# Nanobody substitutions against a Leptospira OmpA family protein

The target is an OmpA family protein from Leptospira interrogans.

Target sequence: MFDHNSSELKQEAKLELKRIASVLKKYADREIRISGHTDNSGGEEYNRKLSRERALSVLKELRDEQGLEEKRMSYEGYGKSKPIADNSTIQGRQKNRRVDITIVME

Starting nanobody, numbered sequentially along the chain: EVQLVESGGGLVQPGRSLTLSCAASGFPVVAYPVGWYRQAPGKQRELVAAIILFLRLLADSVKGRFTISRDNAKNSIYLQMNSLRPEDTALYYCAAGTDDENFNFDYWGQGTQVTVSS

Computed backbone of the complex, before any changes:
């Protein structure tokens, strides 16, 4: 989705976001939460800022290219505080450099 | 042939954690919607969590406590359940769909029982 130290969306990720936007439009009236994350490289303050910028990049893509309403979307950066994979491996760190999109049902 | 096999259920005390696993065969979990449903006795089956690509659905009753994930190399789906409550007691089903643009589920496992009791 992102290169190291980058908040710029890769083209492959933009294609995936287009598919996700189709799904999100089927769940009208649901709040969309966009959560940015980093691996454990770097300091906490820097990672929180980077992860927030990543979440914002996803929000902008959904709003500007896919036509989703901004009022449905919120975004936040969590830095390195919520890993989903082992930060001791290259593959795990790549998985942690991510943005998650969540819809809460009911 | 598509198969979904759940494991990891059991009896636990309130406040404890469990991890459910679902081994999938016959299709790649990365390509299709996958998720977890649960059914308590006398109740309708309800969505717990689902994932397609990096989009996740969560039931309001489990947000902040449960996390869905998948491991594409092992072709498996996981449900991490933290801070378990008696109302989480149910038969938990792994599910998979065939349409990557929605959360419609066509294939179901046999289920694994989770019982949360003092």
């Amino acid at each position: 989705m992102f290169d190291h130290n980058s908040s710029e969306l890769k083209q492959e990720a933009k294609l995936e976001l287009k598919r996700i936007a189709s799904v999100l439009k089927k769940y009208a009236d649901r709040e969309i939460r966009i959560s940015g994350h980093t691996d454990n490289s770097g300091g906490e303050e820097y990672n929180r800022k980077l992860s927030r910028e990543r979440a914002l990049s996803v929000l902008k893509e959904l709003r500007d290219e896919q036509g989703l309403e901004e009022k449905r979307m919120s975004y936040e950066g969590y830095g390195k505080s919520k890993p989903i994979a082992d930060n001791s491996t290259i593959q795990g760190r790549q998985k942690n450099r991510r943005v998650d999109i969540t819809i809460v049902m009911e | 042939e598509v198969q979904l096999v759940e494991s990891g259920g059991g009896l636990v005390q309130p406040g404890r954690s469990l991890t459910l696993s679902c081994a999938a065969s016959g299709f790649p979990v990365v390509a299709y919607p996958v998720g977890w449903y649960r059914q308590a006795p006398g109740k309708q089956r309800e969505l717990v969590a689902a994932i397609i690509l990096f989009l996740r659905l969560l039931a309001d009753s489990v947000k902040g406590r449960f996390t869905i994930s998948r491991d594409n190399a092992k072709n498996s789906i996981y449900l991490q359940m933290n801070s378990l409550r008696p109302e989480d007691t149910a038969l938990y089903y792994c599910a998979a769909g065939t349409d990557d643009e929605n959360f419609n589920f066509d294939y179901w496992g046999q289920g694994t029982q989770v019982t949360v009791s003092s």

All structures and binding outcomes described here are computed predictions, not measurements.

## Step 1: L53W

The predicted outcome of L53W for target engagement is a loss. In the binder's CDR2, L53 rests against the target's helical residues E16, R19 and I20, whereas tryptophan only grazes E16. The binder shifts, and its F54 loses contact with target L17 and I101. The starting sequence remains the working design.

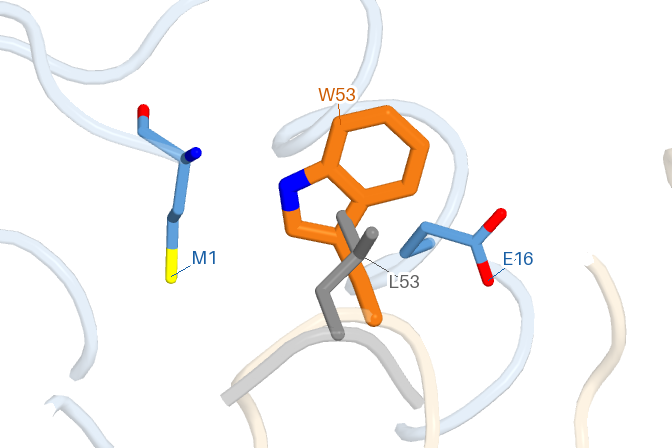
L53W near target M1 and E16, with the old binder laid onto the new pose, the old side chain gray, the new one orange and target residues blue. Dashes in these pictures mark polar contacts in a single prediction; a bond that most other predictions lack is treated as absent in the text.

## Step 2: F54S

F54S is likely an improvement. This CDR2 position gives up phenylalanine's packing against target M1, E16, L17, I20 and I101, but keeps its backbone bond to I101. Serine adds side-chain and backbone hydrogen bonding to target E16, which may outweigh the lost packing, including that of binder R56 on target D100. F54S enters the working design.

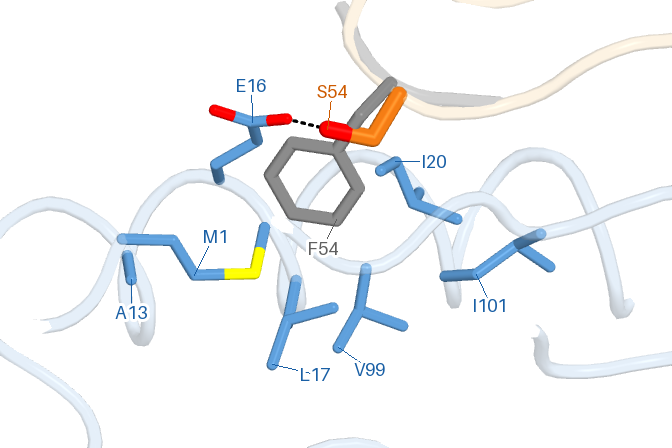
F54S among target M1, E16, L17, I20 and I101.

## Step 3: L53V

On this prediction, L53V would make binding much weaker. The variant cannot be placed reliably on the target, so its contacts are unknown. Valine may be too short to cover target E16, R19 and I20 as leucine does, and it is not kept.

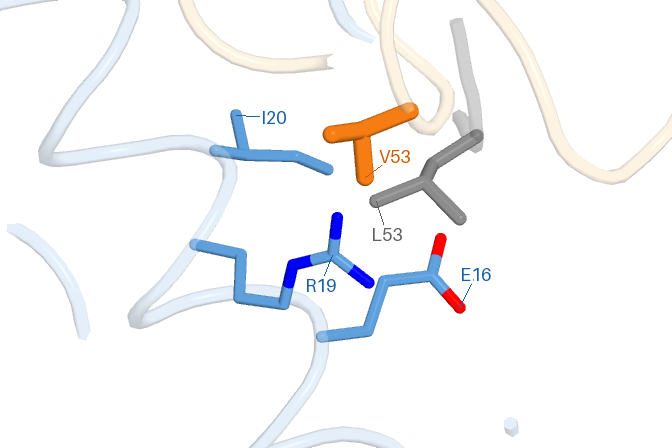
L53V laid onto the earlier design's pose, beside target E16, R19 and I20.

## Step 4: L53W

With S54 present, L53W likely gives a better binder than the working design. Tryptophan now retains leucine's contacts with target E16, R19 and I20, while binder L55, R56 and L58 gain packing against target I103, D100 and T102, respectively. Only position 54 differs from step 1, suggesting that the large ring fits once its neighbour is small. L53W is carried forward.

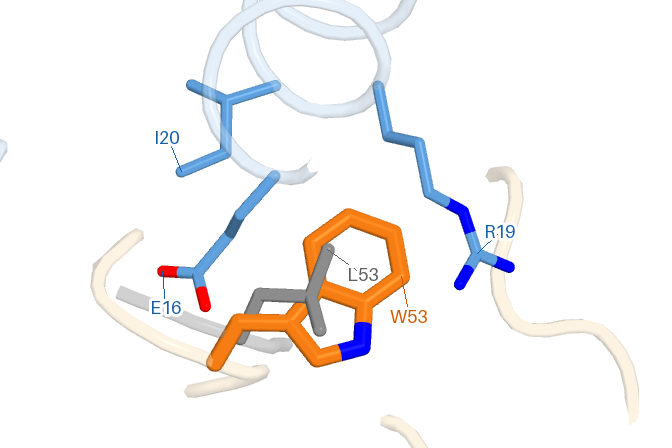
L53W beside target E16, R19 and I20.

## Step 5: L55Y and L58K

When L55Y and L58K are introduced into CDR2, predicted binding declines sharply. L55 lies against target I20, V23, I101 and I103. Tyrosine keeps I20 but otherwise meets M1, E16, L17 and V99, and hydrogen-bonds to the A13 backbone.

Binder K58 forms a salt bridge with target D100, and this position's backbone bonds move from target I103 and M105 to I101 and I103. CDR2 thus appears to slip along the target strand. This step cannot separate the two substitutions, and neither is kept.

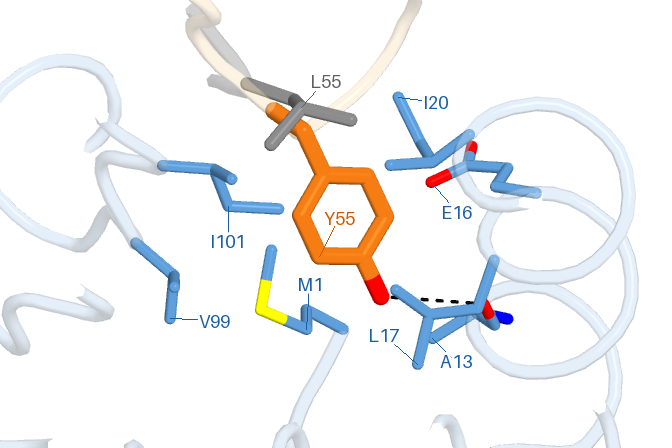
L55Y near target M1, A13, E16, L17, I20 and V99, with the old binder laid onto the new pose.

## Step 6: L55V

After L55V, the binder is expected to lose affinity relative to the working design. Valine still touches target I20 and I101, but trades V23 and I103 for M1 and V99. The pose moves, separating binder W53 from target I20 and binder L47 from target M105. Hydrophobicity alone seems insufficient here, and L55 stays.

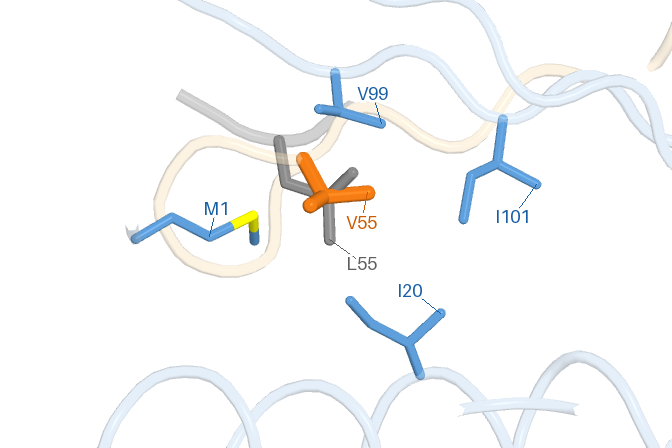
L55V near target M1, I20, V99 and I101, with the old binder laid onto the new pose.

## Step 7: R56I and L58I

The computed outcome of R56I with L58I is improved engagement. Both CDR2 positions keep their backbone bonds to the target strand. I56 gives up arginine's salt bridge to target D100 but still lies against D100 and T102. I58 adds target V104 to its T102 contact, while binder L57 loses target I103.

Isoleucine is beta-branched and favors extended strands, which may explain the gain, although neither substitution can be credited alone. Both join the working design.

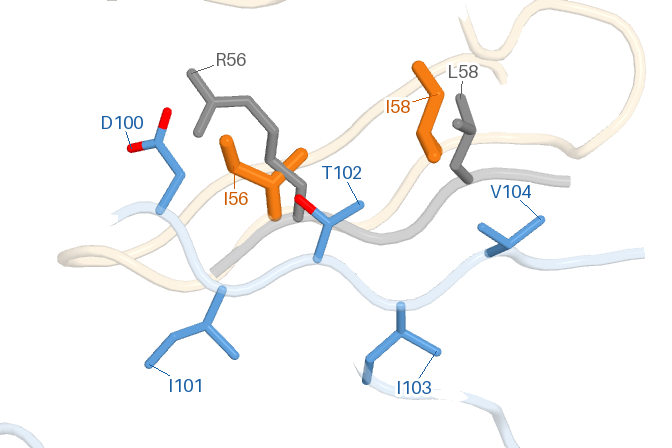
R56I and L58I alongside target D100, I101, T102, I103 and V104.

## Step 8: W53F

W53F is likely a wash. Phenylalanine covers the same target residues, E16, R19 and I20, suggesting that either aromatic side chain is large enough. Added packing elsewhere, including binder L55 against target L24, brings no net benefit. The working design retains W53.

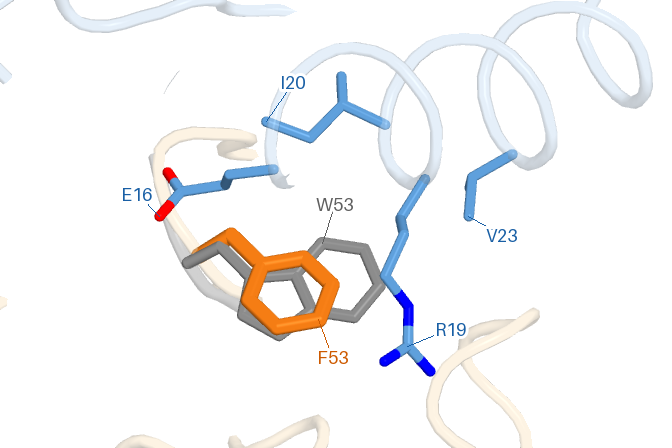
W53F beside target E16, R19, I20 and V23.

## Step 9: P33I

On this prediction, P33I would leave binding about the same. Neither residue at this CDR1 position makes lasting contact with the target. In CDR3, binder D100 loses its salt bridge to target R19, E101 trades a hydrogen bond to target K26 for packing, and F103 gains target V23. These changes may offset one another, and P33 stays.

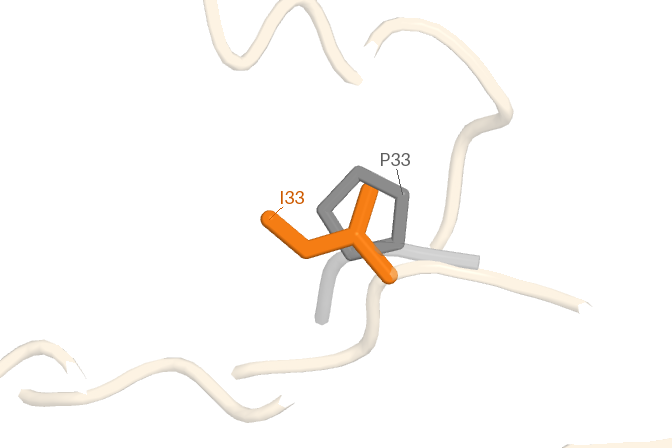
P33I, with no target residue close enough to be drawn.

## Step 10: E101Y

E101Y in the binder is likely on par with the working design. This CDR3 position keeps its backbone hydrogen bond to target K26, an interaction that needs no particular side chain. The ring adds contact with target S22 and V23 without evident benefit, so it is not adopted.

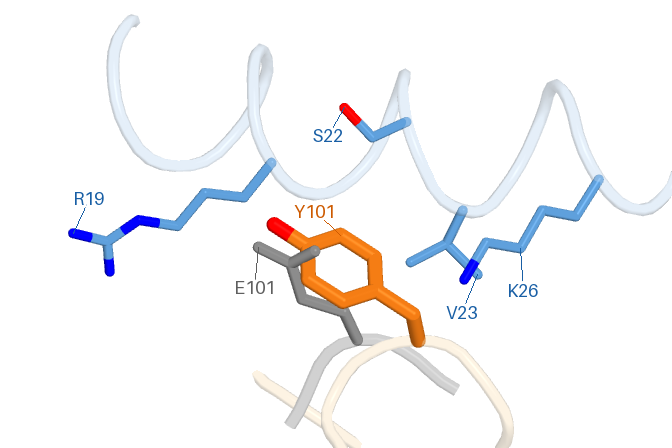
E101Y near target R19, S22, V23 and K26.

## Step 11: L55T

When L55T is introduced into the working design, modelled binding declines steeply. Threonine hydrogen-bonds to target E16 and retains I20 and I101, but no longer reaches V23 or I103. The binder shifts, and its S54 loses the backbone bond to target I101. New polar contacts appear to be a poor exchange for leucine's fit, and L55 stays.

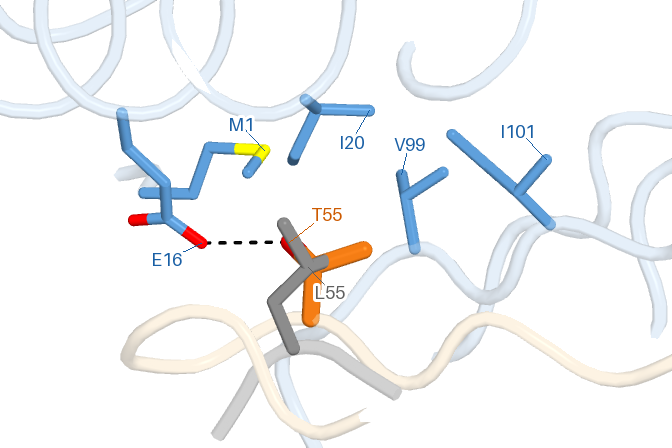
L55T near target E16, I20 and I101, with the old binder laid onto the new pose.

## Step 12: I56V

After I56V, the binder is predicted to have lower affinity than the working design. The backbone bonds to target I101 and I103 survive, as does packing against T102, but contact with target D100 disappears. Both side chains are beta-branched, so isoleucine's extra reach probably matters. I56 stays.

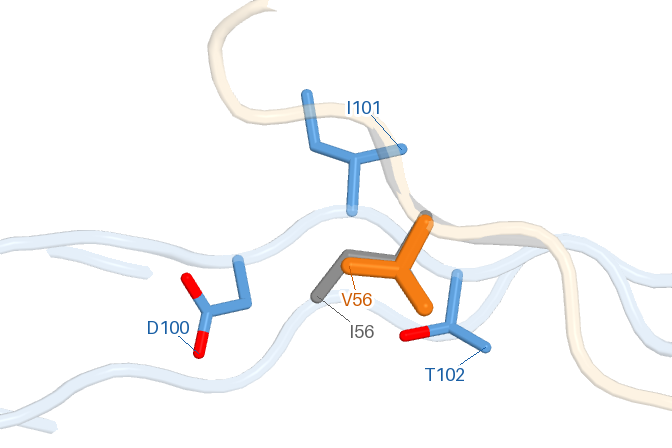
I56V beside target D100, I101 and T102.

## Step 13: L55Y

The predicted outcome of L55Y alone is a large loss of engagement. The binder adopts a different pose, with tyrosine against target E16, L17, I20 and V99 and away from leucine's partners V23, I101 and I103. The bulky ring probably cannot occupy leucine's place. It is harmful even without L58K and is discarded.

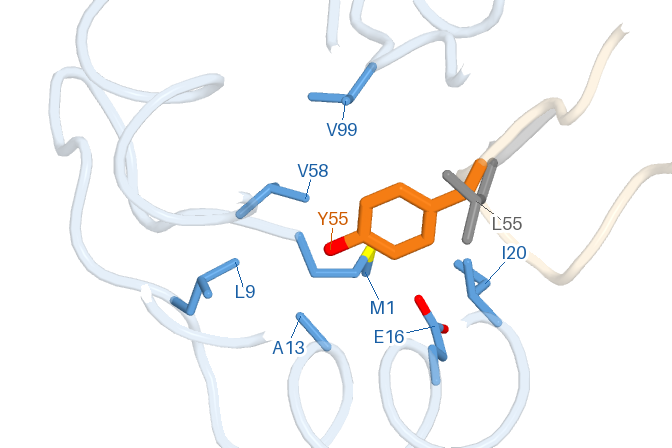
L55Y near target M1, A13, E16, I20 and V99, with the old binder laid onto the new pose.

## Step 14: S54K

S54K is likely a setback. Lysine preserves the backbone bond to target I101 but loses serine's hydrogen bonding to target E16, and forms no salt bridge despite the opposite charge. Binder W53 also loses contact with that glutamate. The working design keeps S54.

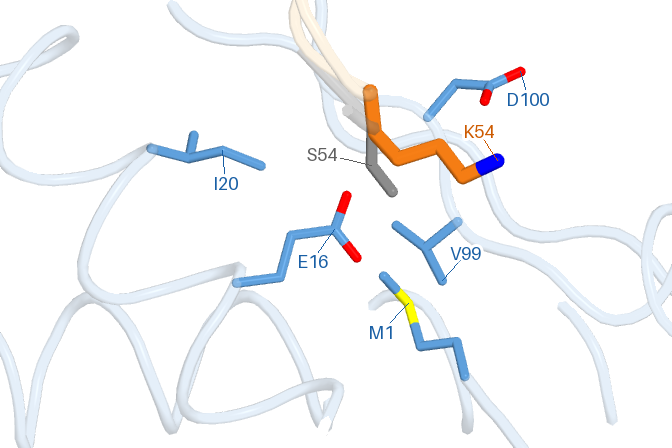
S54K among target M1, E16, I20, V99 and D100.

## Step 15: L57P

On this prediction, L57P would make binding weaker. Proline keeps contact with target M105 and adds I103, but binder I56 and I58 both lose target T102, and binder L47 loses target M105. Proline's constrained backbone may distort this strand-like stretch of CDR2. L57 stays.

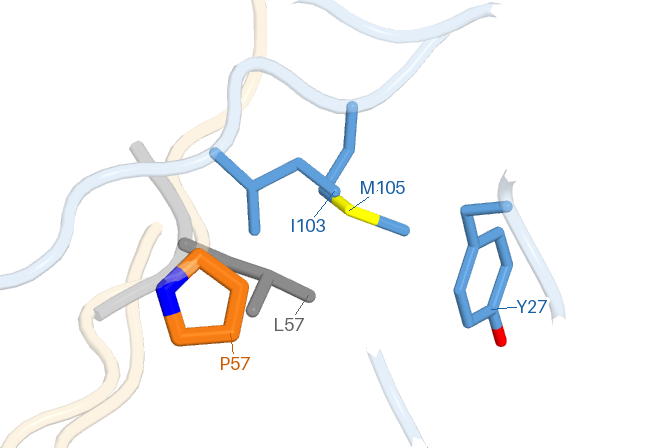
L57P near target Y27, I103 and M105.

## Step 16: S54R

S54R likely gives a poorer binder than the working design. Arginine reaches target R98 and keeps the backbone bond to target I101, but hydrogen bonding to target E16 is again lost. Together with the phenylalanine and lysine results, this suggests that the site prefers a small polar residue. S54 stays.

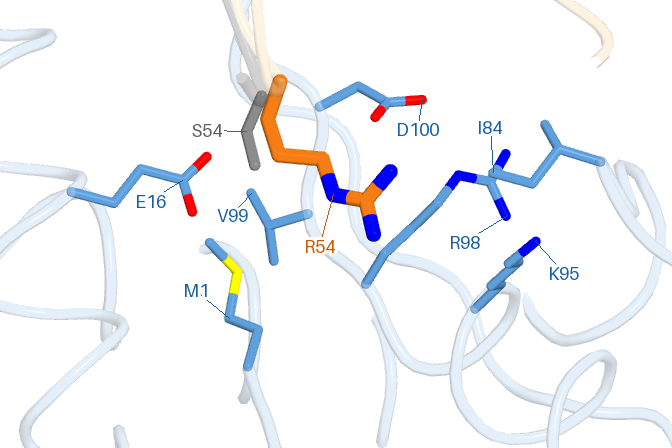
S54R near target E16, I84, K95, R98 and D100.

## The design with L53W, F54S, R56I and L58I

The best design overall is the one reached in step 7, which is predicted to bind far better than the starting nanobody and has a confidently modelled interface.

Final sequence: EVQLVESGGGLVQPGRSLTLSCAASGFPVVAYPVGWYRQAPGKQRELVAAIIWSLILIADSVKGRFTISRDNAKNSIYLQMNSLRPEDTALYYCAAGTDDENFNFDYWGQGTQVTVSS

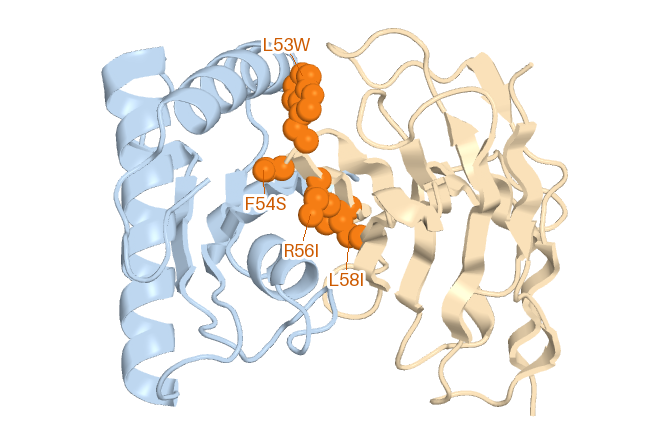
The whole final complex, with the target pale blue, the binder pale orange and the side chains of L53W, F54S, R56I and L58I as orange spheres.

## What the predictions favor against this target

The predictions favor a binder that pairs backbone to backbone with the target strand at I101, I103 and M105, using binder positions 54, 56, 58 and 60. Isoleucines at 56 and 58 suit the strand face formed by target D100, T102 and V104, with no need for a salt bridge there. Binder L47 and L57 cover target M105.

Against the target helix, position 53 does best with tryptophan or phenylalanine when serine is at 54, where it can hydrogen-bond to target E16. Position 55 appears the least forgiving. Leucine spans target I20 and V23 on the helix and I101 and I103 on the strand, and every replacement tried moves the binder. CDR3 adds contacts with target R19, K26 and Y27, though tyrosine at binder position 101 brings no gain, nor does isoleucine at 33 in CDR1.

The predictions argue against valine at 53, large side chains at 54, tyrosine, valine or threonine at 55, shortening I56 to valine, and proline at 57. They also favor judging neighbours together, since W53 hurts beside F54 and helps beside S54.